# Redesigning a minibinder against a flavin reductase family protein

The target was a flavin reductase family protein from Xianfuyuplasma coldseepsis.

Target sequence: MLNQLAKGAFLTTKKGRRINTMTIAWGGIHIIWGKPVYAIYVRYSRETYNYLKYTDEFTISVPKFGTMKKELAYCGTKSARETDKIKDLDLTLVKGRKVETPVIQQCELHYECKIIYRQALEPNAIMEQVKDRYYPNNNFHMVYYGEIIDTYQIEGEE

Starting binder: GDEEDEDDEELEERIEALSQQYQQASSVALAAAQVLLELLDRAERSGGDDDDSKEVVKELENRIDLIYRFLHSMLIQFNREMRELRQQ

Computed backbone of the complex, before any changes:
Amino acid sequence: MLNQLAKGAFLTTKKGRRINTMTIAWGGIHIIWGKPVYAIYVRYSRETYNYLKYTDEFTISVPKFGTMKKELAYCGTKSARETDKIKDLDLTLVKGRKVETPVIQQCELHYECKIIYRQALEPNAIMEQVKDRYYPNNNFHMVYYGEIIDTYQIEGEE
Amino acid sequence: GDEEDEDDEELEERIEALSQQYQQASSVALAAAQVLLELLDRAERSGGDDDDSKEVVKELENRIDLIYRFLHSMLIQFNREMRELRQQ
């Protein structure tokens, strides 16, 4: 239940010139290996999973709490293969300060991350009740730990 | 030598202490945010569309936002202190 992103945030990835964003609600920040790490969980079915095969970067953009609800809902349900979410929502991309992957300017908090660990969840390591509830069709998550190499606040939209 | 090993052990202890301080403080802030999220959920379910109910929801949202901004500021401070330790 405890989640640093209880109402969601935007996970943005880049593959060449193409930019993709999706809504995430799972994950958070912890310290491991003496580093601040943003842990993310991405299902195999999400286009972001395909992008992450070609990059070791991602960004997290967090809107001011209680704002951007329509945008979060849209990016949580629409596939990049079906639509251009950035254009549809008029999101403003700003180049990252330390990474090539952009951040979403309308958001308040930003984390620029470099992946230092990735691992598919092992199906046999998941308790059966959890697996039955969350993975009935074997659409498991990949886990990524992104070292937070820069983070900052921008005055977001109200 | 032995002095270098002792310096490495001392640095590692200081890194662990700093990491533990950050994790403890962030856990307290997250717990406070969780309480506010529960209050927000109750307010949204039991409130009407009147101005008083909307004001309560907005105040709770603002308090949660302040906690998230505080957590971010703590991360900034932690990164600064960690960088300073590793440059010594």

All structures and binding outcomes here were computed by a prediction model, and none were measured.

## 1. Q34M and E61K

Here was the call for Q34M with E61K: predicted binding went down. In the starting binder, Gln34 rested against the target's Leu2, while Glu61 touched the target's Phe65 and formed a salt bridge with its Lys69. The mutant could not be placed reliably, so its contacts were unknown. Facing one lysine with another was a plausible problem, but Q34M could also have contributed. The starting design remained the baseline.

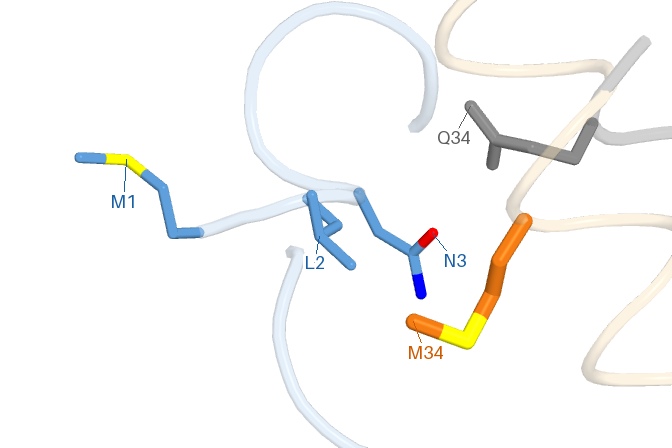
Q34M near the target's Met1, Leu2 and Asn3, with the old side chain gray, the new one orange and target residues blue. Only one of the repeated predictions is pictured each time, with dashes for its possible hydrogen bonds; a bond that most other predictions lack is treated as absent in the text.

## 2. N79R

With N79R, the binder was predicted to grip the target better. Asn79, on the binder's second helix, had only grazed the target's Pro36 and Thr151. The longer arginine lay against Pro36 and hydrogen-bonded to the backbone of the target's Ile149. That extra reach probably outweighed the contact lost between binder Leu75 and target Ile148. This mutant became the baseline.

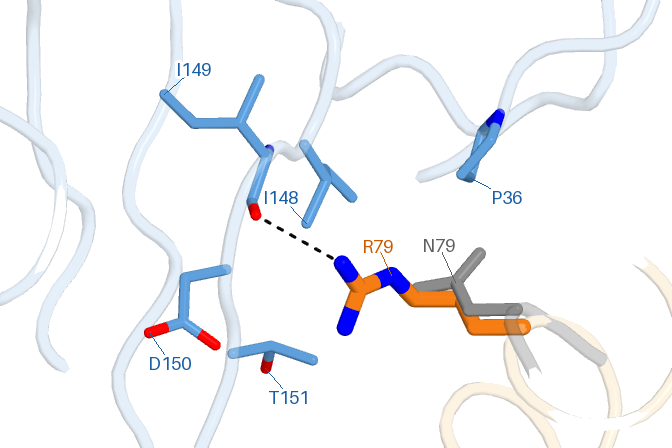
N79R beside the target's Pro36 and Ile148 through Thr151.

## 3. E44D and E61H

Per the model, E44D with E61H probably impaired recognition of the target severely. Binder Glu44 had only brushed the target's Lys7, whereas Glu61 met its Phe65, Gly66 and Lys69. Histidine would give up the salt bridge to Lys69, but with two changes and no trustworthy pose, the cause stayed uncertain. Neither change was kept.

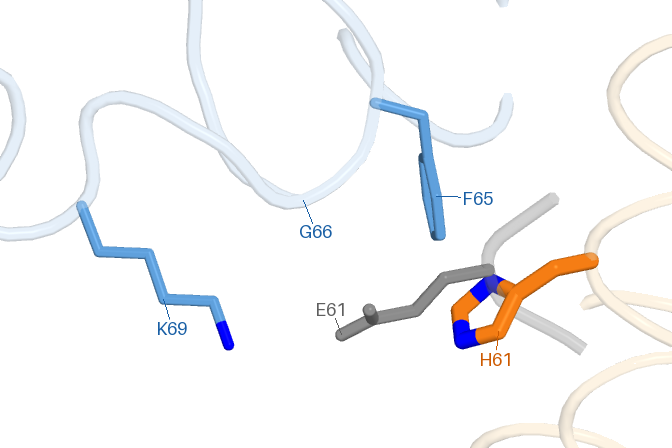
E61H with the target's Phe65, Gly66 and Lys69.

## 4. E44R and R79A

Per the run, E44R with R79A appeared to compromise predicted binding badly. Again, no dependable complex emerged. Alanine could not supply Arg79's reach to the target's Pro36 or its hydrogen bond to Ile149, and E44R put a positive charge near the target's Lys7. Either could have hurt, and the baseline stood.

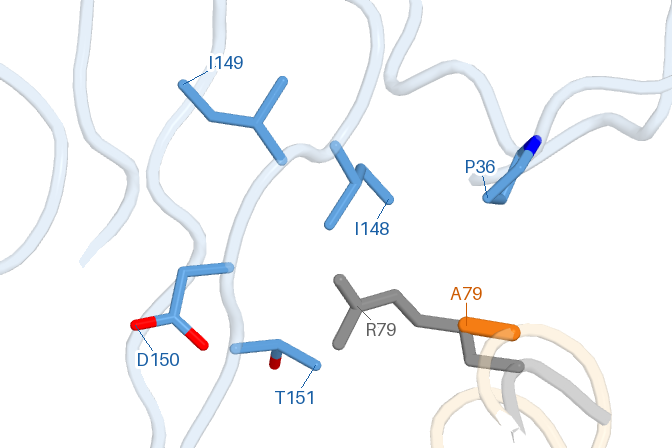
R79A, laid onto the earlier design's pose, near the target's Pro36 and Ile148 through Thr151.

## 5. A33L, D65N and I76K

For A33L, D65N and I76K, the call was that predicted binding went up. Binder Asp65 had formed a salt bridge with the target's Lys64, but also sat near its negatively charged Glu108. Asparagine gave up both the attraction and the repulsion, while still touching the target's Lys64 and Phe65 and bonding to the Phe65 backbone.

Binder Leu33 gained a faint contact with target Gln4, and Lys76 touched target Thr151 less than isoleucine had. Relief of the charge conflict may have helped, though no change was isolated. All three entered the baseline.

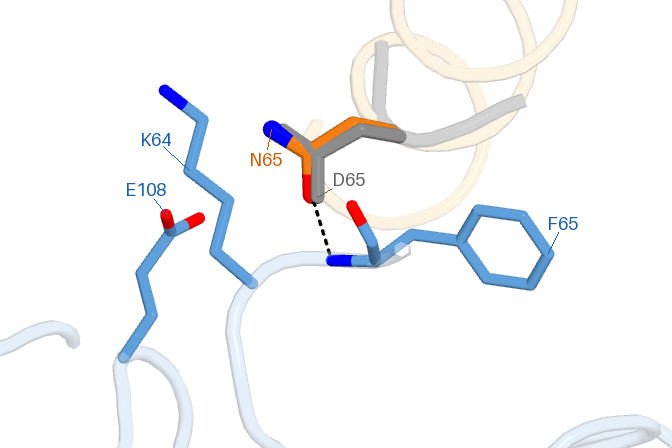
D65N among the target's Lys64, Phe65 and Glu108.

## 6. L71Q and R79M

With L71Q and R79M, the binder was expected to hold the target more tightly. Methionine lost Arg79's backbone hydrogen bonds but lay against the target's Pro36, Ile148 and Ile149, a nonpolar patch suited to a long, flexible side chain. Binder Leu71 had scarcely reached target Gln4, and Gln71 had no consistent partner.

Elsewhere, binder Asn65 gained a hydrogen bond to target Glu108, and binder Leu75 lost contact with Pro36, Ile148 and Thr151. Both changes were carried forward, suggesting that reach mattered more than charge at position 79.

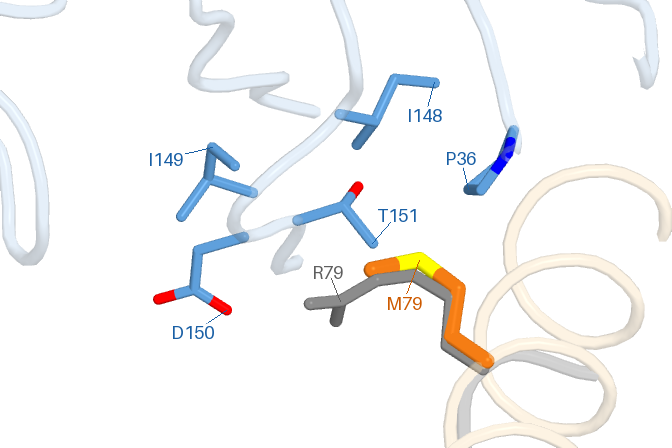
R79M beside the target's Pro36 and Ile148 through Thr151.

## 7. L30E, N65Q and H72F

Per the model, L30E, N65Q and H72F probably left recognition intact. Binder Glu30 kept leucine's contact with target Leu2 and added Met1, while Gln65 reproduced asparagine's interactions. Phe72 stayed against the target's Leu109, Thr151, Tyr152 and Gln153, but lost histidine's hydrogen bonds and its contact with Tyr111. Binder Lys76 now bonded to the Thr151 backbone, perhaps compensating. The baseline did not change.

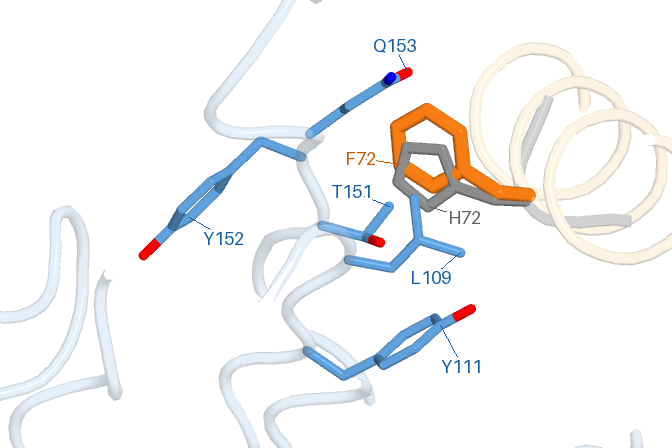
H72F with the target's Leu109, Tyr111, Thr151, Tyr152 and Gln153.

## 8. Q23S and H72F

Per the run, Q23S with H72F appeared neutral for predicted binding. Binder Gln23 had no stable partner in this baseline, and serine only skimmed the target's Ile31. Phe72 again gave up hydrogen bonds to the target's Thr151 and Tyr152 while filling much the same site, so those bonds looked dispensable. The mutant was set aside.

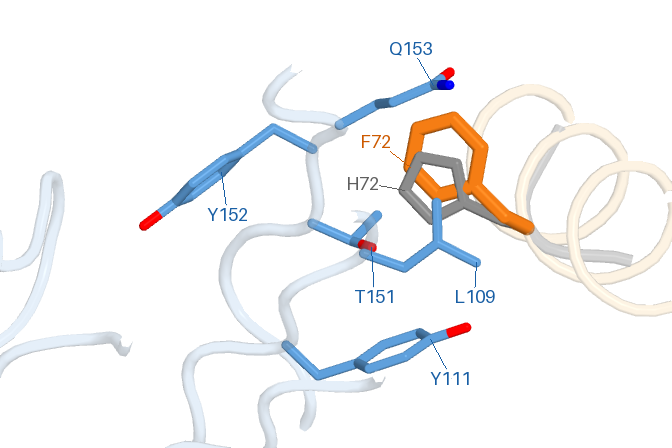
H72F against the target's Leu109, Tyr111 and Thr151 through Gln153.

## 9. Y22D, Y68F and R69I

The call for Y22D, Y68F and R69I was weaker predicted binding. Binder Tyr22 had covered the target's Ile31, which the short, charged aspartate hardly reached. Ile69 touched the target's Glu108, Leu109 and Gln153 but lost arginine's salt bridge to Glu108. Phe68 retained tyrosine's contact with target Phe65, making the other two changes likelier suspects. None was adopted.

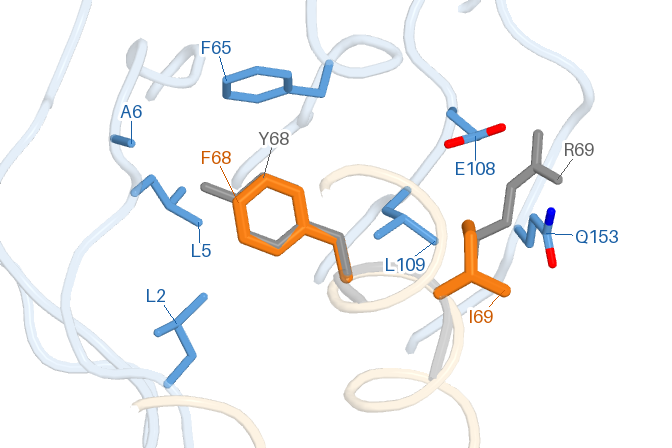
Y68F and R69I with target residues including Phe65, Glu108, Leu109 and Gln153.

## 10. S26L, H72F and L75V

With S26L, H72F and L75V, the binder gripped the target better in the prediction. Ser26, on the first helix, had made no lasting contact, whereas leucine reached the target's Ile29, His30 and Ile31. Val75 kept target Ile29 and exchanged Tyr111 for Ile148, and Phe72 sat as it had in earlier mutants. Binder Gln23 also gained a hydrogen bond to the Ile31 backbone, although Asn65 lost its bond to target Glu108.

Since H72F had appeared in neutral mutants, the new hydrophobic coverage around Ile29 seemed the likelier benefit, but S26L and L75V could not be separated. All three joined the baseline.

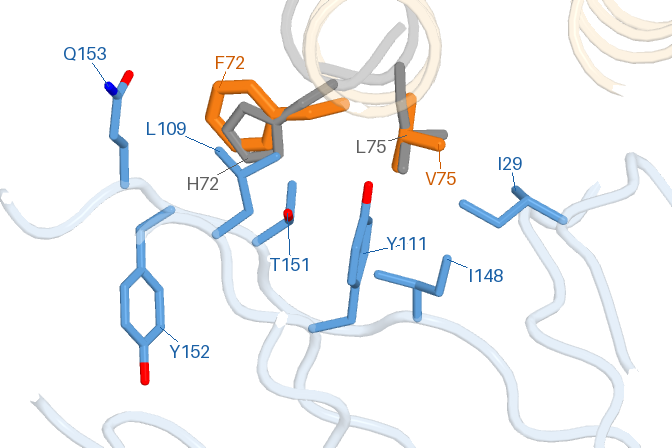
H72F and L75V near the target's Ile29, Leu109, Tyr111, Ile148 and Thr151 through Gln153.

## 11. L26M, Q71Y and F78M

Per the model, L26M, Q71Y and F78M probably preserved recognition. Binder Met26 kept only Ile29 among leucine's target partners, and Met78 kept the target's Ile31 and Pro36 but lost Gly34 and Lys35. New contacts from binder Tyr71, Leu30 and Leu33 to target Gln4 may have offset those losses. The baseline was retained.

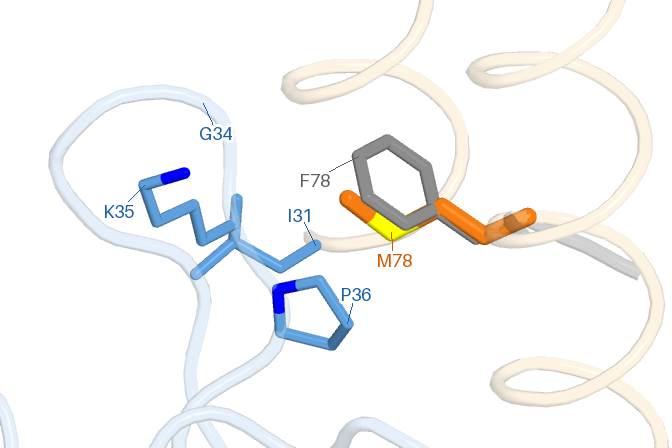
F78M beside the target's Ile31, Gly34, Lys35 and Pro36.

## 12. S19D, E61H and F78I

Per the run, S19D, E61H and F78I appeared to weaken predicted binding. Binder His61 touched the target's Phe65 and Gly66 but lacked the salt bridge to Lys69. Ile78 lost phenylalanine's contacts with the target's Gly34 and Lys35, and Asp19 pressed a charge against its nonpolar Ile31, which serine had only grazed. Binder Leu26 also came away from the target. With several plausible causes, all three changes were dropped.

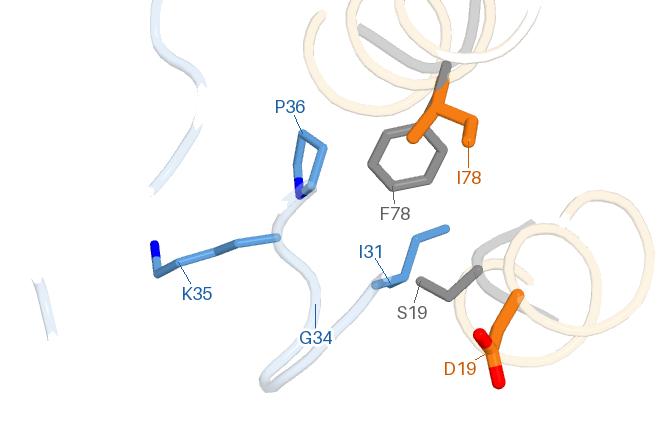
F78I and S19D around the target's Ile31, Gly34, Lys35 and Pro36.

## 13. Q23S and R42A

For Q23S with R42A, the predicted binding came out flat. Binder Ser23 still touched the target's Ile31 but lost glutamine's backbone hydrogen bond and its contact with His30, which suggested these were not essential. Position 42 did not engage the target in either form. The baseline stayed.

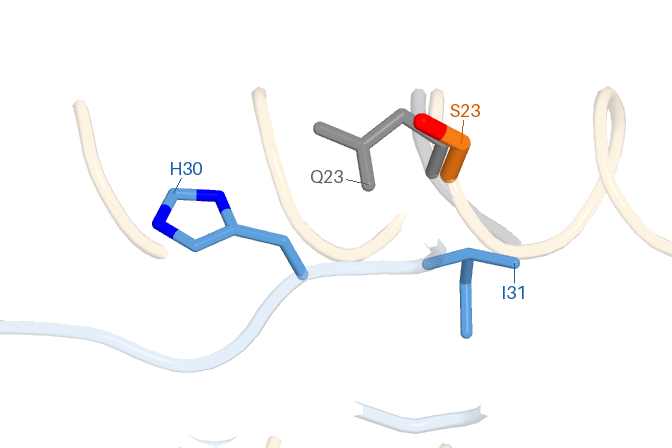
Q23S next to the target's His30 and Ile31.

## 14. E61L, I64K and Y68F

With E61L, I64K and Y68F, the modelled grip was about the same, although the binder shifted. Leu61 kept target Phe65 without the Lys69 salt bridge. Binder Lys64 left Phe65 and bonded to the backbone of the target's Leu5 and Ala6, while Phe68 kept target Val62 and traded Phe65 for Gly8. Binder Leu37 and Leu40 also left Phe65. The salt bridge thus seemed replaceable, at least in this altered pose. The changes were not kept.

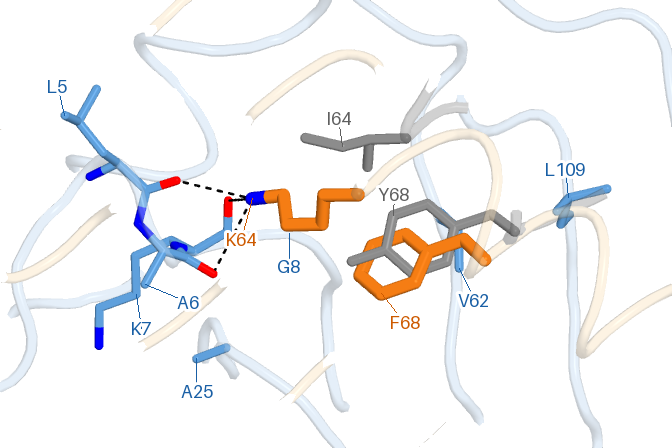
Y68F and I64K with target residues including Leu5, Ala6, Gly8 and Val62.

## 15. R42A

Per the model, R42A alone probably left recognition unchanged. Neither arginine nor alanine at this first-helix position made regular contact with the target, so little effect made sense. Arg42 remained in the baseline.

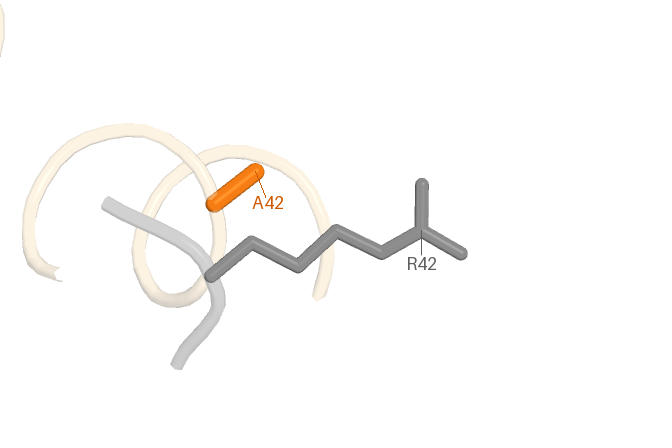
R42A, with no target residue close enough to be drawn.

## 16. F78Y

Per the run, F78Y appeared to make no difference to predicted binding. Tyrosine preserved the ring's contacts with the target's Ile31, Gly34, Lys35 and Pro36, and added a hydrogen bond to the Gly34 backbone. That bond may merely have repaid the cost of taking a hydroxyl out of water. The baseline kept Phe78.

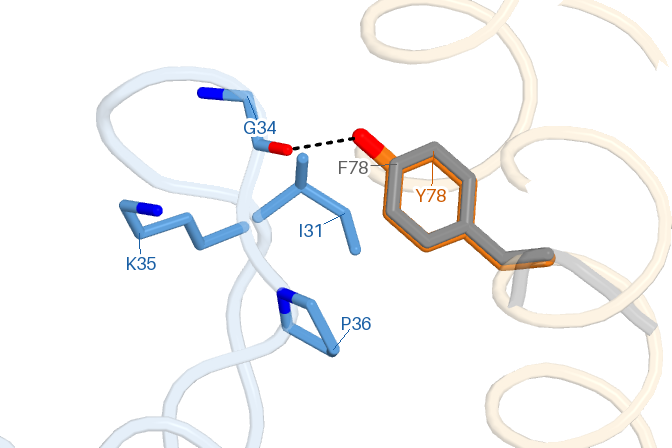
F78Y with the target's Ile31, Gly34, Lys35 and Pro36.

## 17. S53T and F78Y

The call for S53T with F78Y was level predicted binding. Binder position 53 had no regular target partner as serine or threonine, and Tyr78 again bonded to the backbone of target Gly34 without evident benefit. Neither change was carried forward.

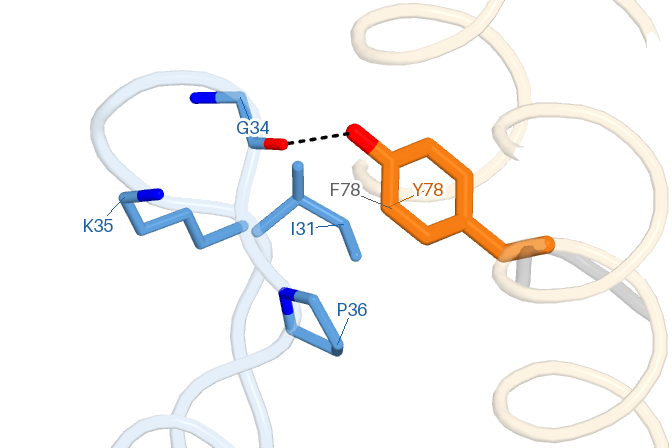
F78Y near the target's Ile31 and Gly34 through Pro36.

## What this target wanted from a binder

The best design was mutant 10, carrying S26L, A33L, D65N, L71Q, H72F, L75V, I76K and N79M relative to the start. Its predicted binding was far better than the starting binder's, and its interface was modelled with confidence.

Final binder: GDEEDEDDEELEERIEALSQQYQQALSVALAALQVLLELLDRAERSGGDDDDSKEVVKELENRINLIYRFQFSMVKQFMREMRELRQQ

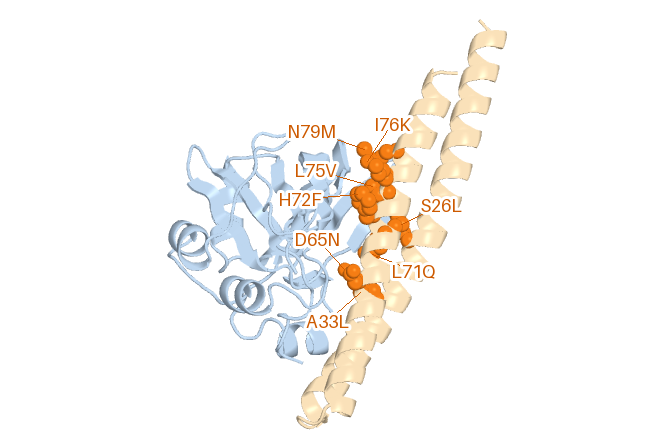
The final complex, with the target pale blue, the binder pale orange and side chains that differ from the start as orange spheres.

The predictions favored hydrophobic coverage of the target's Ile29, Ile31, Pro36 and Ile148, supplied by binder Tyr22, Leu26, Val75, Phe78 and Met79. Position 79 did best with a long side chain, and position 78 accepted either phenylalanine or tyrosine. A ring at binder position 72 suited the target's Leu109 and Thr151 through Gln153, with or without hydrogen bonds.

The target's Phe65 formed another anchor, surrounded by binder Leu37, Leu40, Ile64 and Tyr68. Nearby, the predictions favored a neutral amide at binder position 65, with Glu61 facing target Lys69 and Arg69 facing target Glu108.

The choices to avoid, on these predictions, were lysine or histidine at binder position 61, aspartate beside the target's Ile31, and alanine at binder position 79. Each appeared only alongside other changes, so these remained cautions and not established causes.